# Shaping a minibinder against a lipocalin-like protein

A loop leucine, flanked by other nonpolar side chains and with acidic residues nearby, marks the site studied here on a lipocalin-like domain-containing protein from Rhodospirillales. A 94-residue minibinder meets it with two helices. All structures and outcomes below come from computational prediction and assessment of the interface, not from measurement.

Target: MTGKAHPMLGKWQITSMDLWDGAFIDLLGPGYIRFDADGGGEFAFGAVQGGLDCGFASHSIDFTWEGSDEMDPARCDDDAQLEEDGTITGEIRSHRGDEASFTTRRW

Starting binder: SLFNVDLKEFEKLLRYAMYLLREVAERFDAEEFKRKFPTIVKYVRDRSLRIARKQAKPGATEKDIRRYANKKADEIIPIIKPFGAILLAELENN

Modelled complex:
């Protein structure tokens, strides 16, 4: 291990999702996901927001999130991976079965 | 009927749409509010369709699902439009 920071750390702009258009993603400000070195993080898009608890692999992150979805408490397990083109893709799932894939770029 | 009807989900959608309008009005000026209002209307239609698909029984066709969803959205949208107009007028008076 060289001591290098994980390549997915930092703030990433959510550029697309399969369930929501860009206008909704950015309704209350630019949609984003942020992964922190201490294993924390957060995301926000539309009116959905969550705090993260991350487990790191070399080019992917498994995370749980807790927060709100349509004013309800929400919690789920999800994942993200670093693509060869330097973007992050992943999914944000509701435990009731809604799944939204997302694509990002560096902020 | 073709649907397992639960009106609570649509009532929640109405309250949530009004919440979104307030959030936009609190954060943005009148010009941006006008630009974002159609996004909230579209969200109401898109969410109504997902609720309708969830409530549909096995015999419901895509046409049935879309008709039911649009009927529900058409009940919600006339409520949120006057509310949005009030918020916009308040923004324009500052």
């Amino acid at each position: 291990m060289t001591g290098k920071a994980h390549p997915m750390l930092g703030k990433w702009q959510i550029t697309s999702m399969d369930l929501w258009d860009g206008a909704f993603i950015d309704l209350l400000g630019p949609g984003y996901i942020r992964f922190d070195a201490d294993g924390g993080g957060e995301f926000a898009f539309g009116a959905v927001q969550g705090g993260l608890d991350c487990g790191f692999a070399s080019h992917s992150i498994d995370f749980t999130w807790e927060g709100s979805d349509e004013m309800d408490p929400a919690r789920c397990d999800d994942d993200a991976q670093l693509e060869e083109d330097g973007t992050i893709t992943g999914e944000i799932r509701s435990h009731r079965g809604d799944e939204a894939s997302f694509t990002t770029r560096r902020w | 009927s073709l649907f397992n009807v639960d009106l609570k989900e649509f009532e929640k959608l109405l309250r949530y749409a009004m919440y979104l309008l307030r959030e936009v009005a609190e954060r943005f000026d009148a010009e941006e509010f006008k630009r974002k209002f159609p996004t909230i209307v579209k969200y109401v239609r898109d969410r109504s369709l997902r609720i309708a698909r969830k409530q549909a029984k096995p015999g419901a066709t895509e046409k049935d699902i879309r008709r039911y969803a649009n009927k529900k959205a058409d009940e919600i949208i006339p409520i949120i439009k006057p509310f949005g107009a009030i918020l916009l007028a308040e923004l324009e008076n500052n």

Each trial changes the template, meaning the best binder so far. Only predicted improvements are carried forward.

## Trial 1: F28W

If we introduce F28W, should we expect the binder to improve?

Result: No, expect a decline. The binder's loop residue Phe28 rests against target Leu28. Tryptophan trades that packing for a hydrogen bond to the backbone of target Leu27, while binder Lys36 loses its own bond there, apparently a poor exchange.

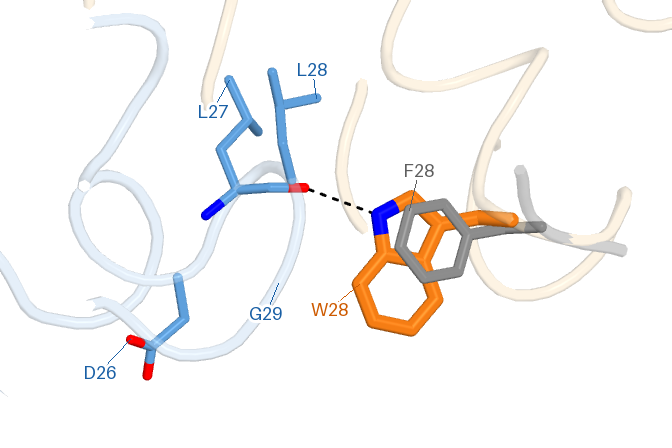
F28W beside target Leu27 and Leu28, with the old side chain gray, the new one orange and target residues blue. Here and below, any dashes link polar atoms that lie close in one sampled model; a bond that most other predictions lack is treated as absent in the text.

## Trial 2: L20F and K36I

How do L20F and K36I affect the binder?

Result: It probably falls far below the template. Binder Leu20, on the first helix, and Lys36, on the second, both touch target Leu27. The variant has no reliably predicted placement. Crowding by phenylalanine or loss of lysine's hydrogen bond could be responsible.

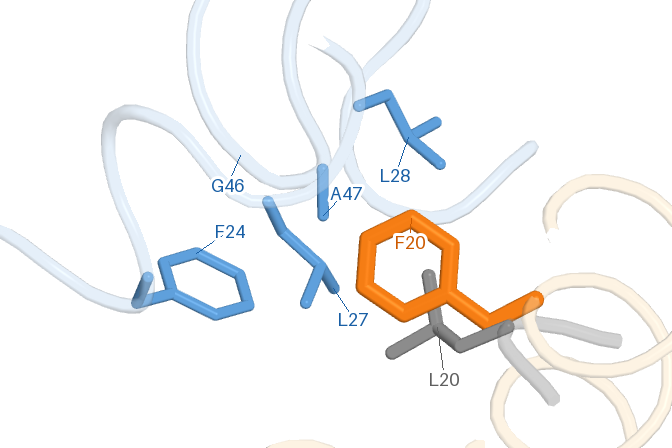
L20F with target Phe24, Leu27 and Ala47.

## Trial 3: Y16K and E23D

Should Y16K with E23D be considered a downgrade?

Result: Yes, a predicted downgrade. On the first helix, Tyr16 covers target Ala47, Glu70 and Met71. Lysine keeps only Glu70 of these, adding a salt bridge to target Asp72. Binder Asp23 still touches target Leu28 but brings negative charge near Glu70. Lost packing and repulsion may both contribute.

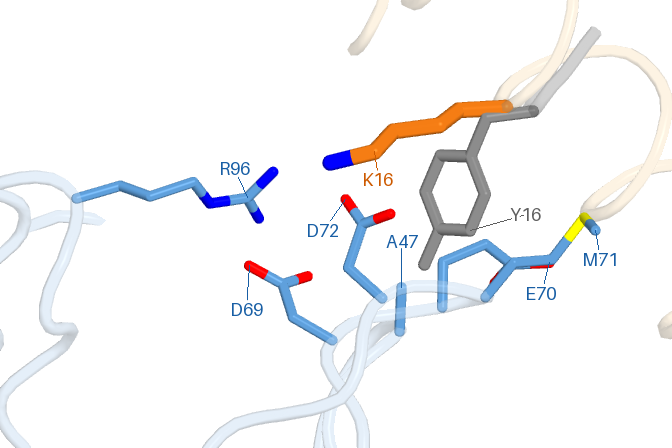
Y16K with target Ala47, Glu70, Met71 and Asp72.

## Trial 4: Y19H

Should we expect Y19H to improve the binder?

Result: No, expect no meaningful change. At this first-helix position, tyrosine and histidine both lie against target Met71, so the smaller ring seems an adequate substitute here.

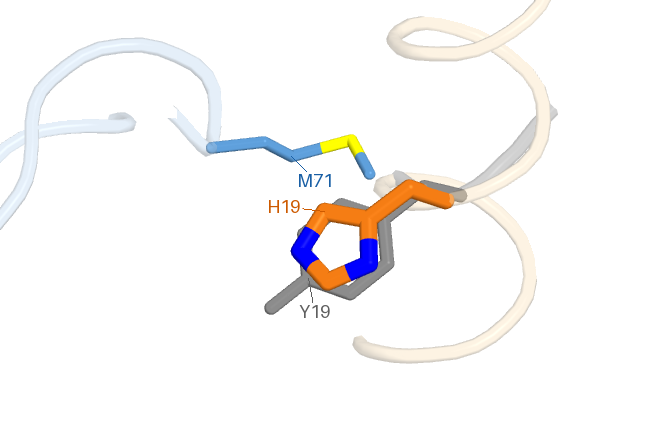
Y19H beside target Met71.

## Trial 5: L20V and K36L

How does a binder with L20V and K36L compare with the template?

Result: It probably does far worse. Both original side chains meet target Leu27, and their replacement leaves the complex uncertain. Valine has less reach, and leucine cannot make lysine's hydrogen bond, but these effects cannot be separated.

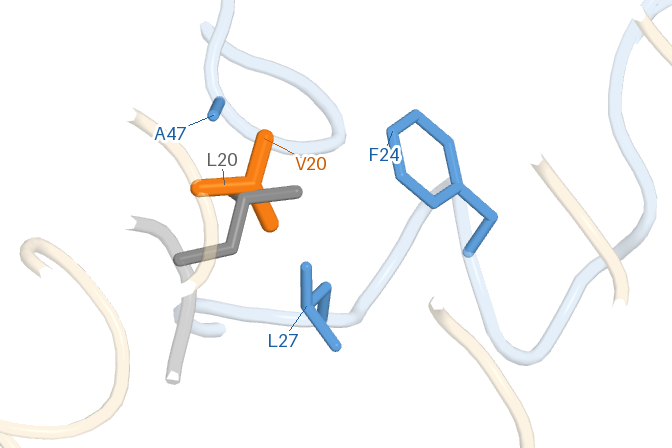
L20V with target Phe24, Leu27 and Ala47.

## Trial 6: E23W

Does E23W count as a downgrade?

Result: Yes, a decline is predicted. Binder Glu23 leans on target Leu28. Tryptophan keeps that contact and also reaches target Met71, so the contacts do not explain the loss.

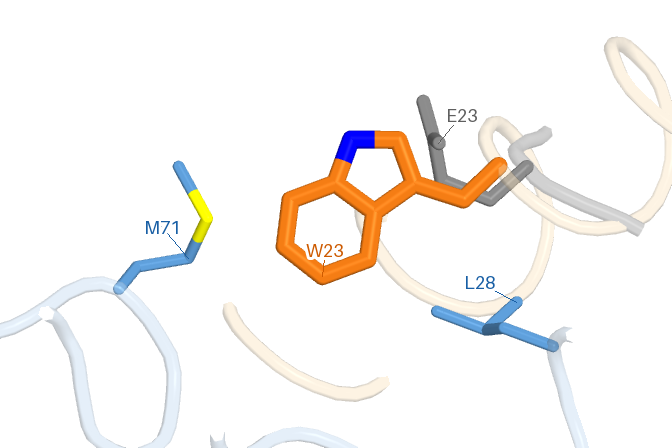
E23W with target Leu28 and Met71.

## Trial 7: V24A

If we introduce V24A, should the binder improve?

Result: No, expect a large decline. Val24, on the first helix, sits against target Leu27. Alanine loses that contact and only grazes target Leu28, probably leaving a gap in the nonpolar packing.

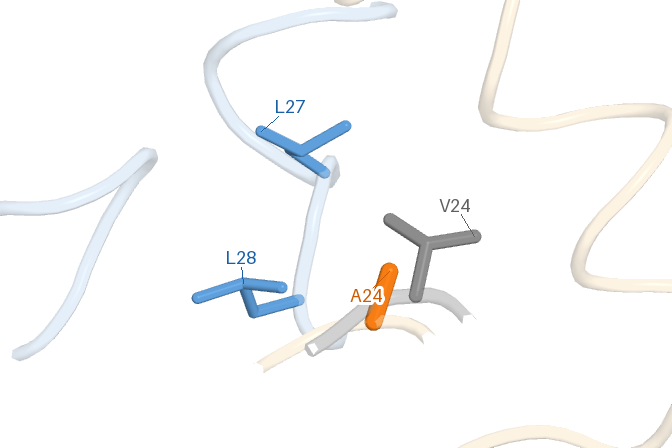
V24A with target Leu27 and Leu28.

## Trial 8: Y16F

How does Y16F affect the binder?

Result: It probably matches the template. Phenylalanine preserves the contacts with target Ala47, Glu70 and Met71, suggesting that tyrosine's hydroxyl adds little.

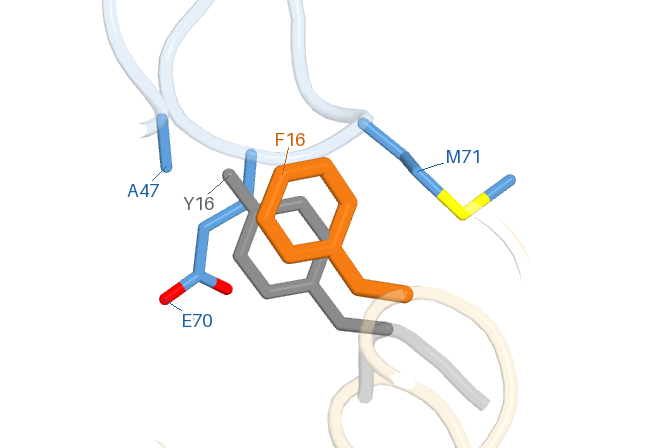
Y16F with target Ala47, Glu70 and Met71.

## Trial 9: K36W

Should K36W be considered a downgrade?

Result: Yes, a large predicted downgrade. Binder Lys36 lies along target Leu27 and hydrogen-bonds to its backbone. With tryptophan, the binder cannot be placed with confidence. Every replacement tried here shares that fate, suggesting a need for a slender, flexible donor, though only this trial isolates the position.

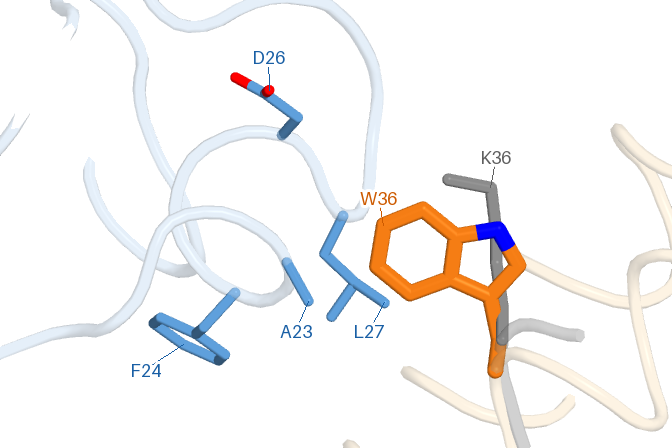
K36W with target Asp26 and Leu27.

## Trial 10: T39E

Would we expect T39E to improve the binder?

Result: No, expect a decline. Thr39, on the second helix, nestles among target Ala23, Phe24 and Leu27. Glutamate retains only Ala23 and approaches target Asp21, probably adding repulsion to the cost of lost packing.

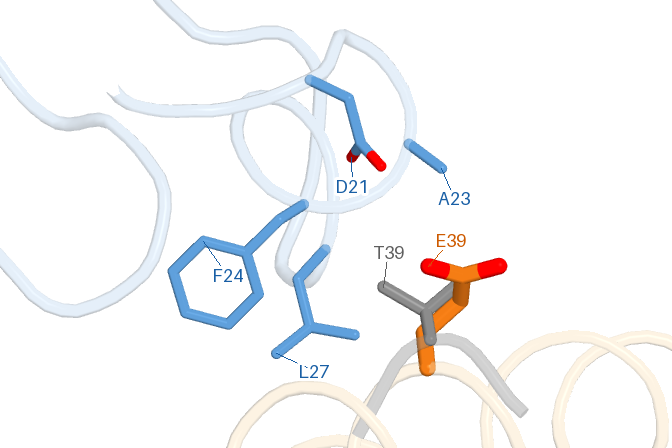
T39E with target Asp21, Ala23, Phe24 and Leu27.

## Trial 11: Y43F

How does Y43F compare with the template?

Result: It probably outperforms it. Tyr43, on the second helix, meets target Trp20 and Phe24 and hydrogen-bonds to target Glu70. Phenylalanine gives up the bond but keeps the aromatic contacts, and binder Leu20 now reaches target Phe24. This patch may prefer a ring without a hydroxyl, which is costly to remove from water. Y43F joins the template.

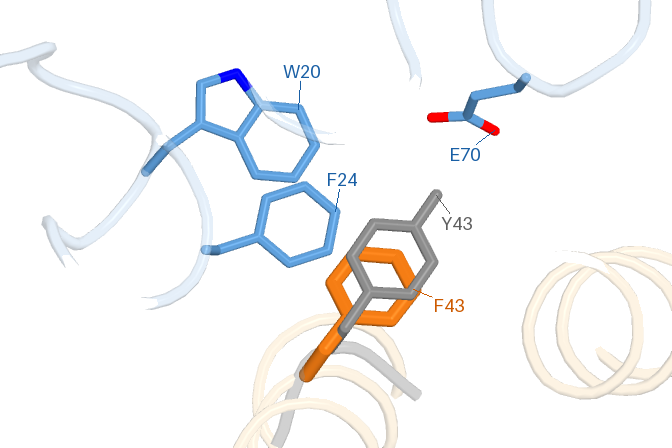
Y43F with target Trp20, Phe24 and Glu70.

## Trial 12: Y16V and Y19F

Do Y16V and Y19F together amount to a downgrade?

Result: No, a predicted upgrade. In this template, binder Tyr16 touches target Glu70 and Met71, whereas valine touches only Glu70. Binder Phe19 maintains tyrosine's contact with target Met71. Less polar surroundings may suit that methionine, but neither change can take sole credit. Both are carried forward.

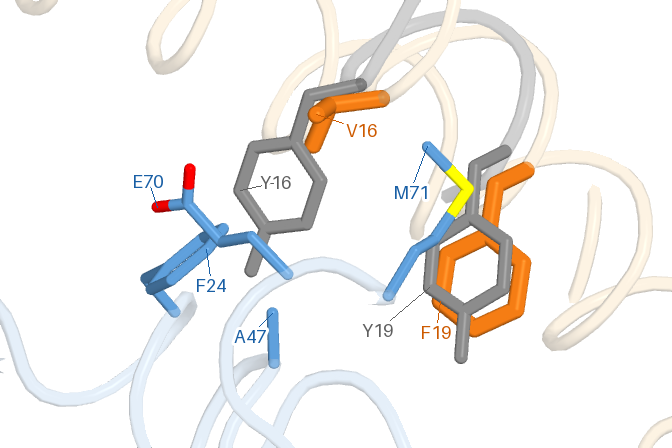
Y16V and Y19F with target Phe24, Ala47, Glu70 and Met71.

## Trial 13: T39V

If we introduce T39V, should we expect an improvement?

Result: No, expect little difference. Valine resembles threonine in shape and fits against the same target residues, Ala23, Phe24 and Leu27. Given the glutamate result, a compact, uncharged side chain seems to matter more than the hydroxyl.

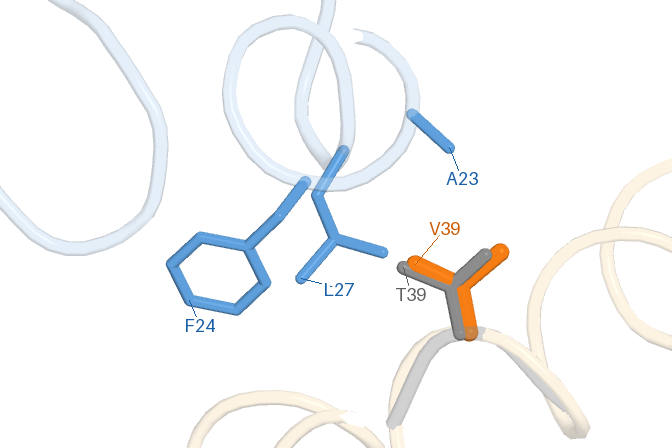
T39V with target Ala23, Phe24 and Leu27.

## Trial 14: F43W

What does F43W do to the binder?

Result: It probably leaves it level with the template. Tryptophan keeps phenylalanine's contacts with target Trp20 and Phe24 and extends to Glu70. The patch appears to accept a larger ring without rewarding it.

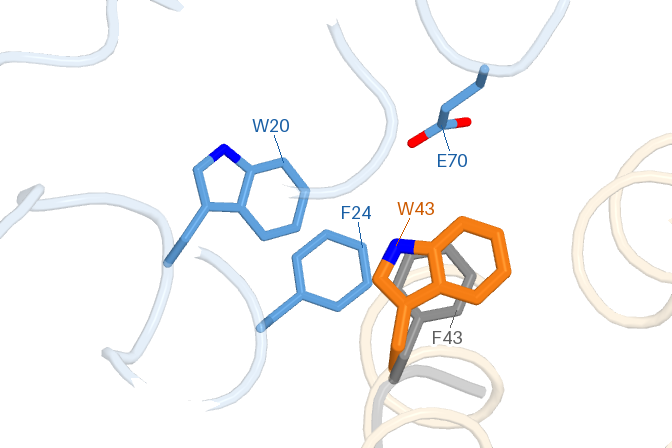
F43W with target Trp20, Phe24 and Glu70.

## Trial 15: R50N

Is R50N a downgrade from the template?

Result: No, it is predicted to be a lateral move. Arg50, on the second helix, forms a salt bridge with target Asp98, while asparagine makes no lasting contact. The bridge may be dispensable, or offset by a new hydrogen bond from binder Lys12 to the backbone of target Glu70.

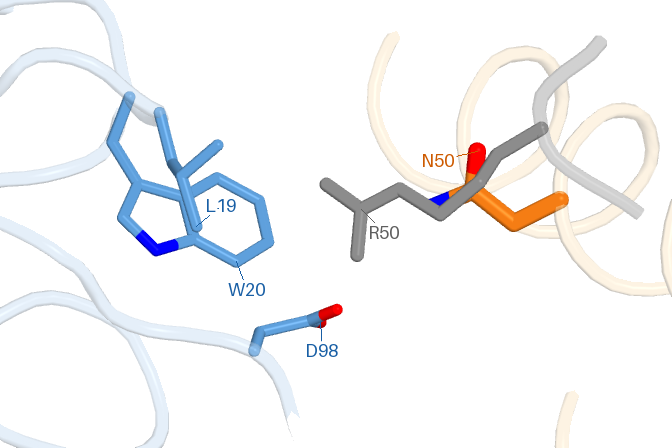
R50N with target Trp20 and Asp98.

## Trial 16: R27M and K42G

Should we expect R27M with K42G to improve the binder?

Result: No, expect a steep decline. On the first helix, methionine keeps Arg27's packing against target Leu28 but loses its hydrogen bond to that backbone. On the second, glycine removes Lys42's salt bridge to target Asp21 and may loosen the helix. The binder shifts, and its Leu20 leaves target Phe24. Either change could be responsible.

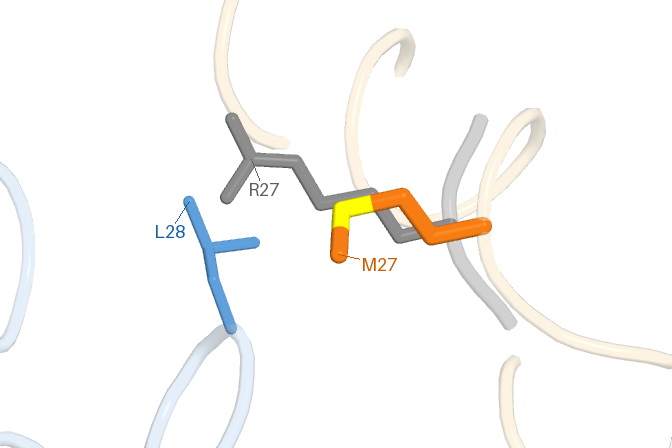
R27M beside target Leu28.

## Trial 17: E23Q

How does E23Q fare against the template?

Result: It probably does better. Glutamine touches target Leu28 just as glutamate does, so packing does not explain the gain. Removing negative charge near an acidic surface, without adding tryptophan's bulk, is a plausible reason. E23Q joins the template.

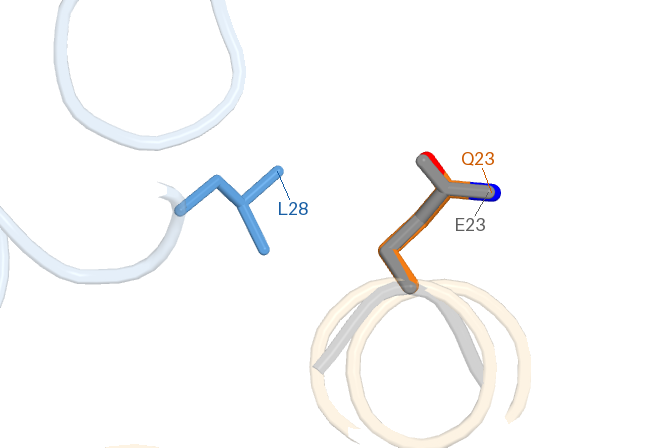
E23Q beside target Leu28.

## Trial 18: F19H

Should F19H be considered a downgrade?

Result: Yes, a predicted downgrade. Binder Phe19 now spans target Glu70 and Met71, while histidine reaches only Met71. Since histidine matches tyrosine in an earlier template, phenylalanine's lower polarity may give it an advantage over both.

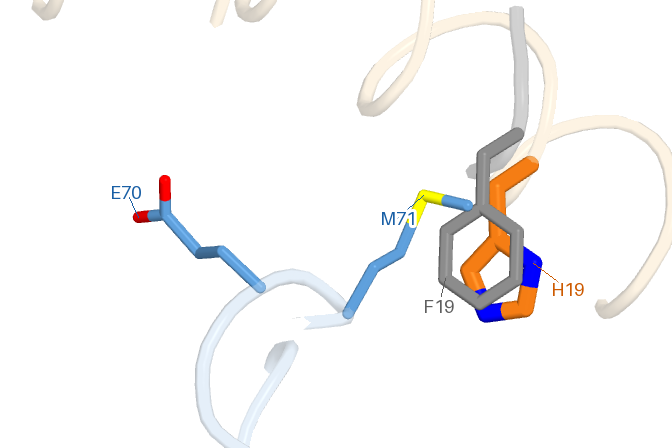
F19H with target Glu70 and Met71.

## The final design

The best design carries Y16V, Y19F, E23Q and Y43F. It is predicted to be far better than the start, with a confidently modelled interface.

Final binder: SLFNVDLKEFEKLLRVAMFLLRQVAERFDAEEFKRKFPTIVKFVRDRSLRIARKQAKPGATEKDIRRYANKKADEIIPIIKPFGAILLAELENN

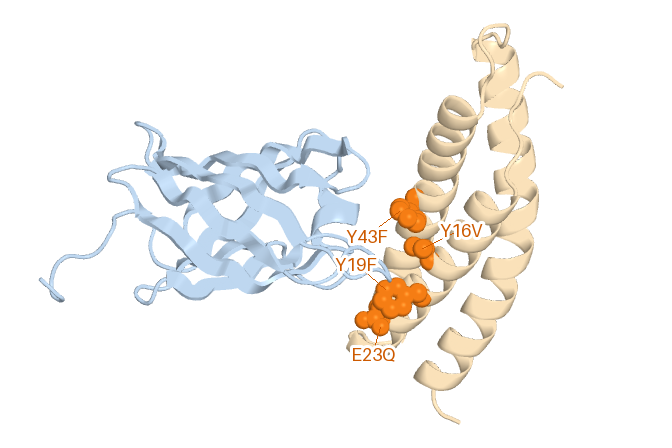
The final complex, with the target pale blue, the binder pale orange and side chains that differ from the start as orange spheres.

## What this target wants from a binder

The predictions favor close packing around target Leu27 and Leu28. Binder Val24 and Lys36 have the clearest support, with lysine also bonding to the target backbone. Binder Leu20, Phe28 and Ile40 complete this surface. Binder Arg27 and Lys42 look worth keeping, although they are only tested together.

Elsewhere on the binder, the predictions favor phenylalanine or tryptophan at 43, against target Trp20 and Phe24, and compact threonine or valine at 39. They also favor neutral glutamine at 23, and Val16 paired with Phe19 beside target Glu70 and Met71.

They disfavor acidic side chains close to target Asp21 or Glu70, shrinking binder Val24, and tryptophan at binder positions 23, 28 or 36. An added contact alone does not ensure a predicted gain: the side chain's size and polarity also need to suit its surroundings.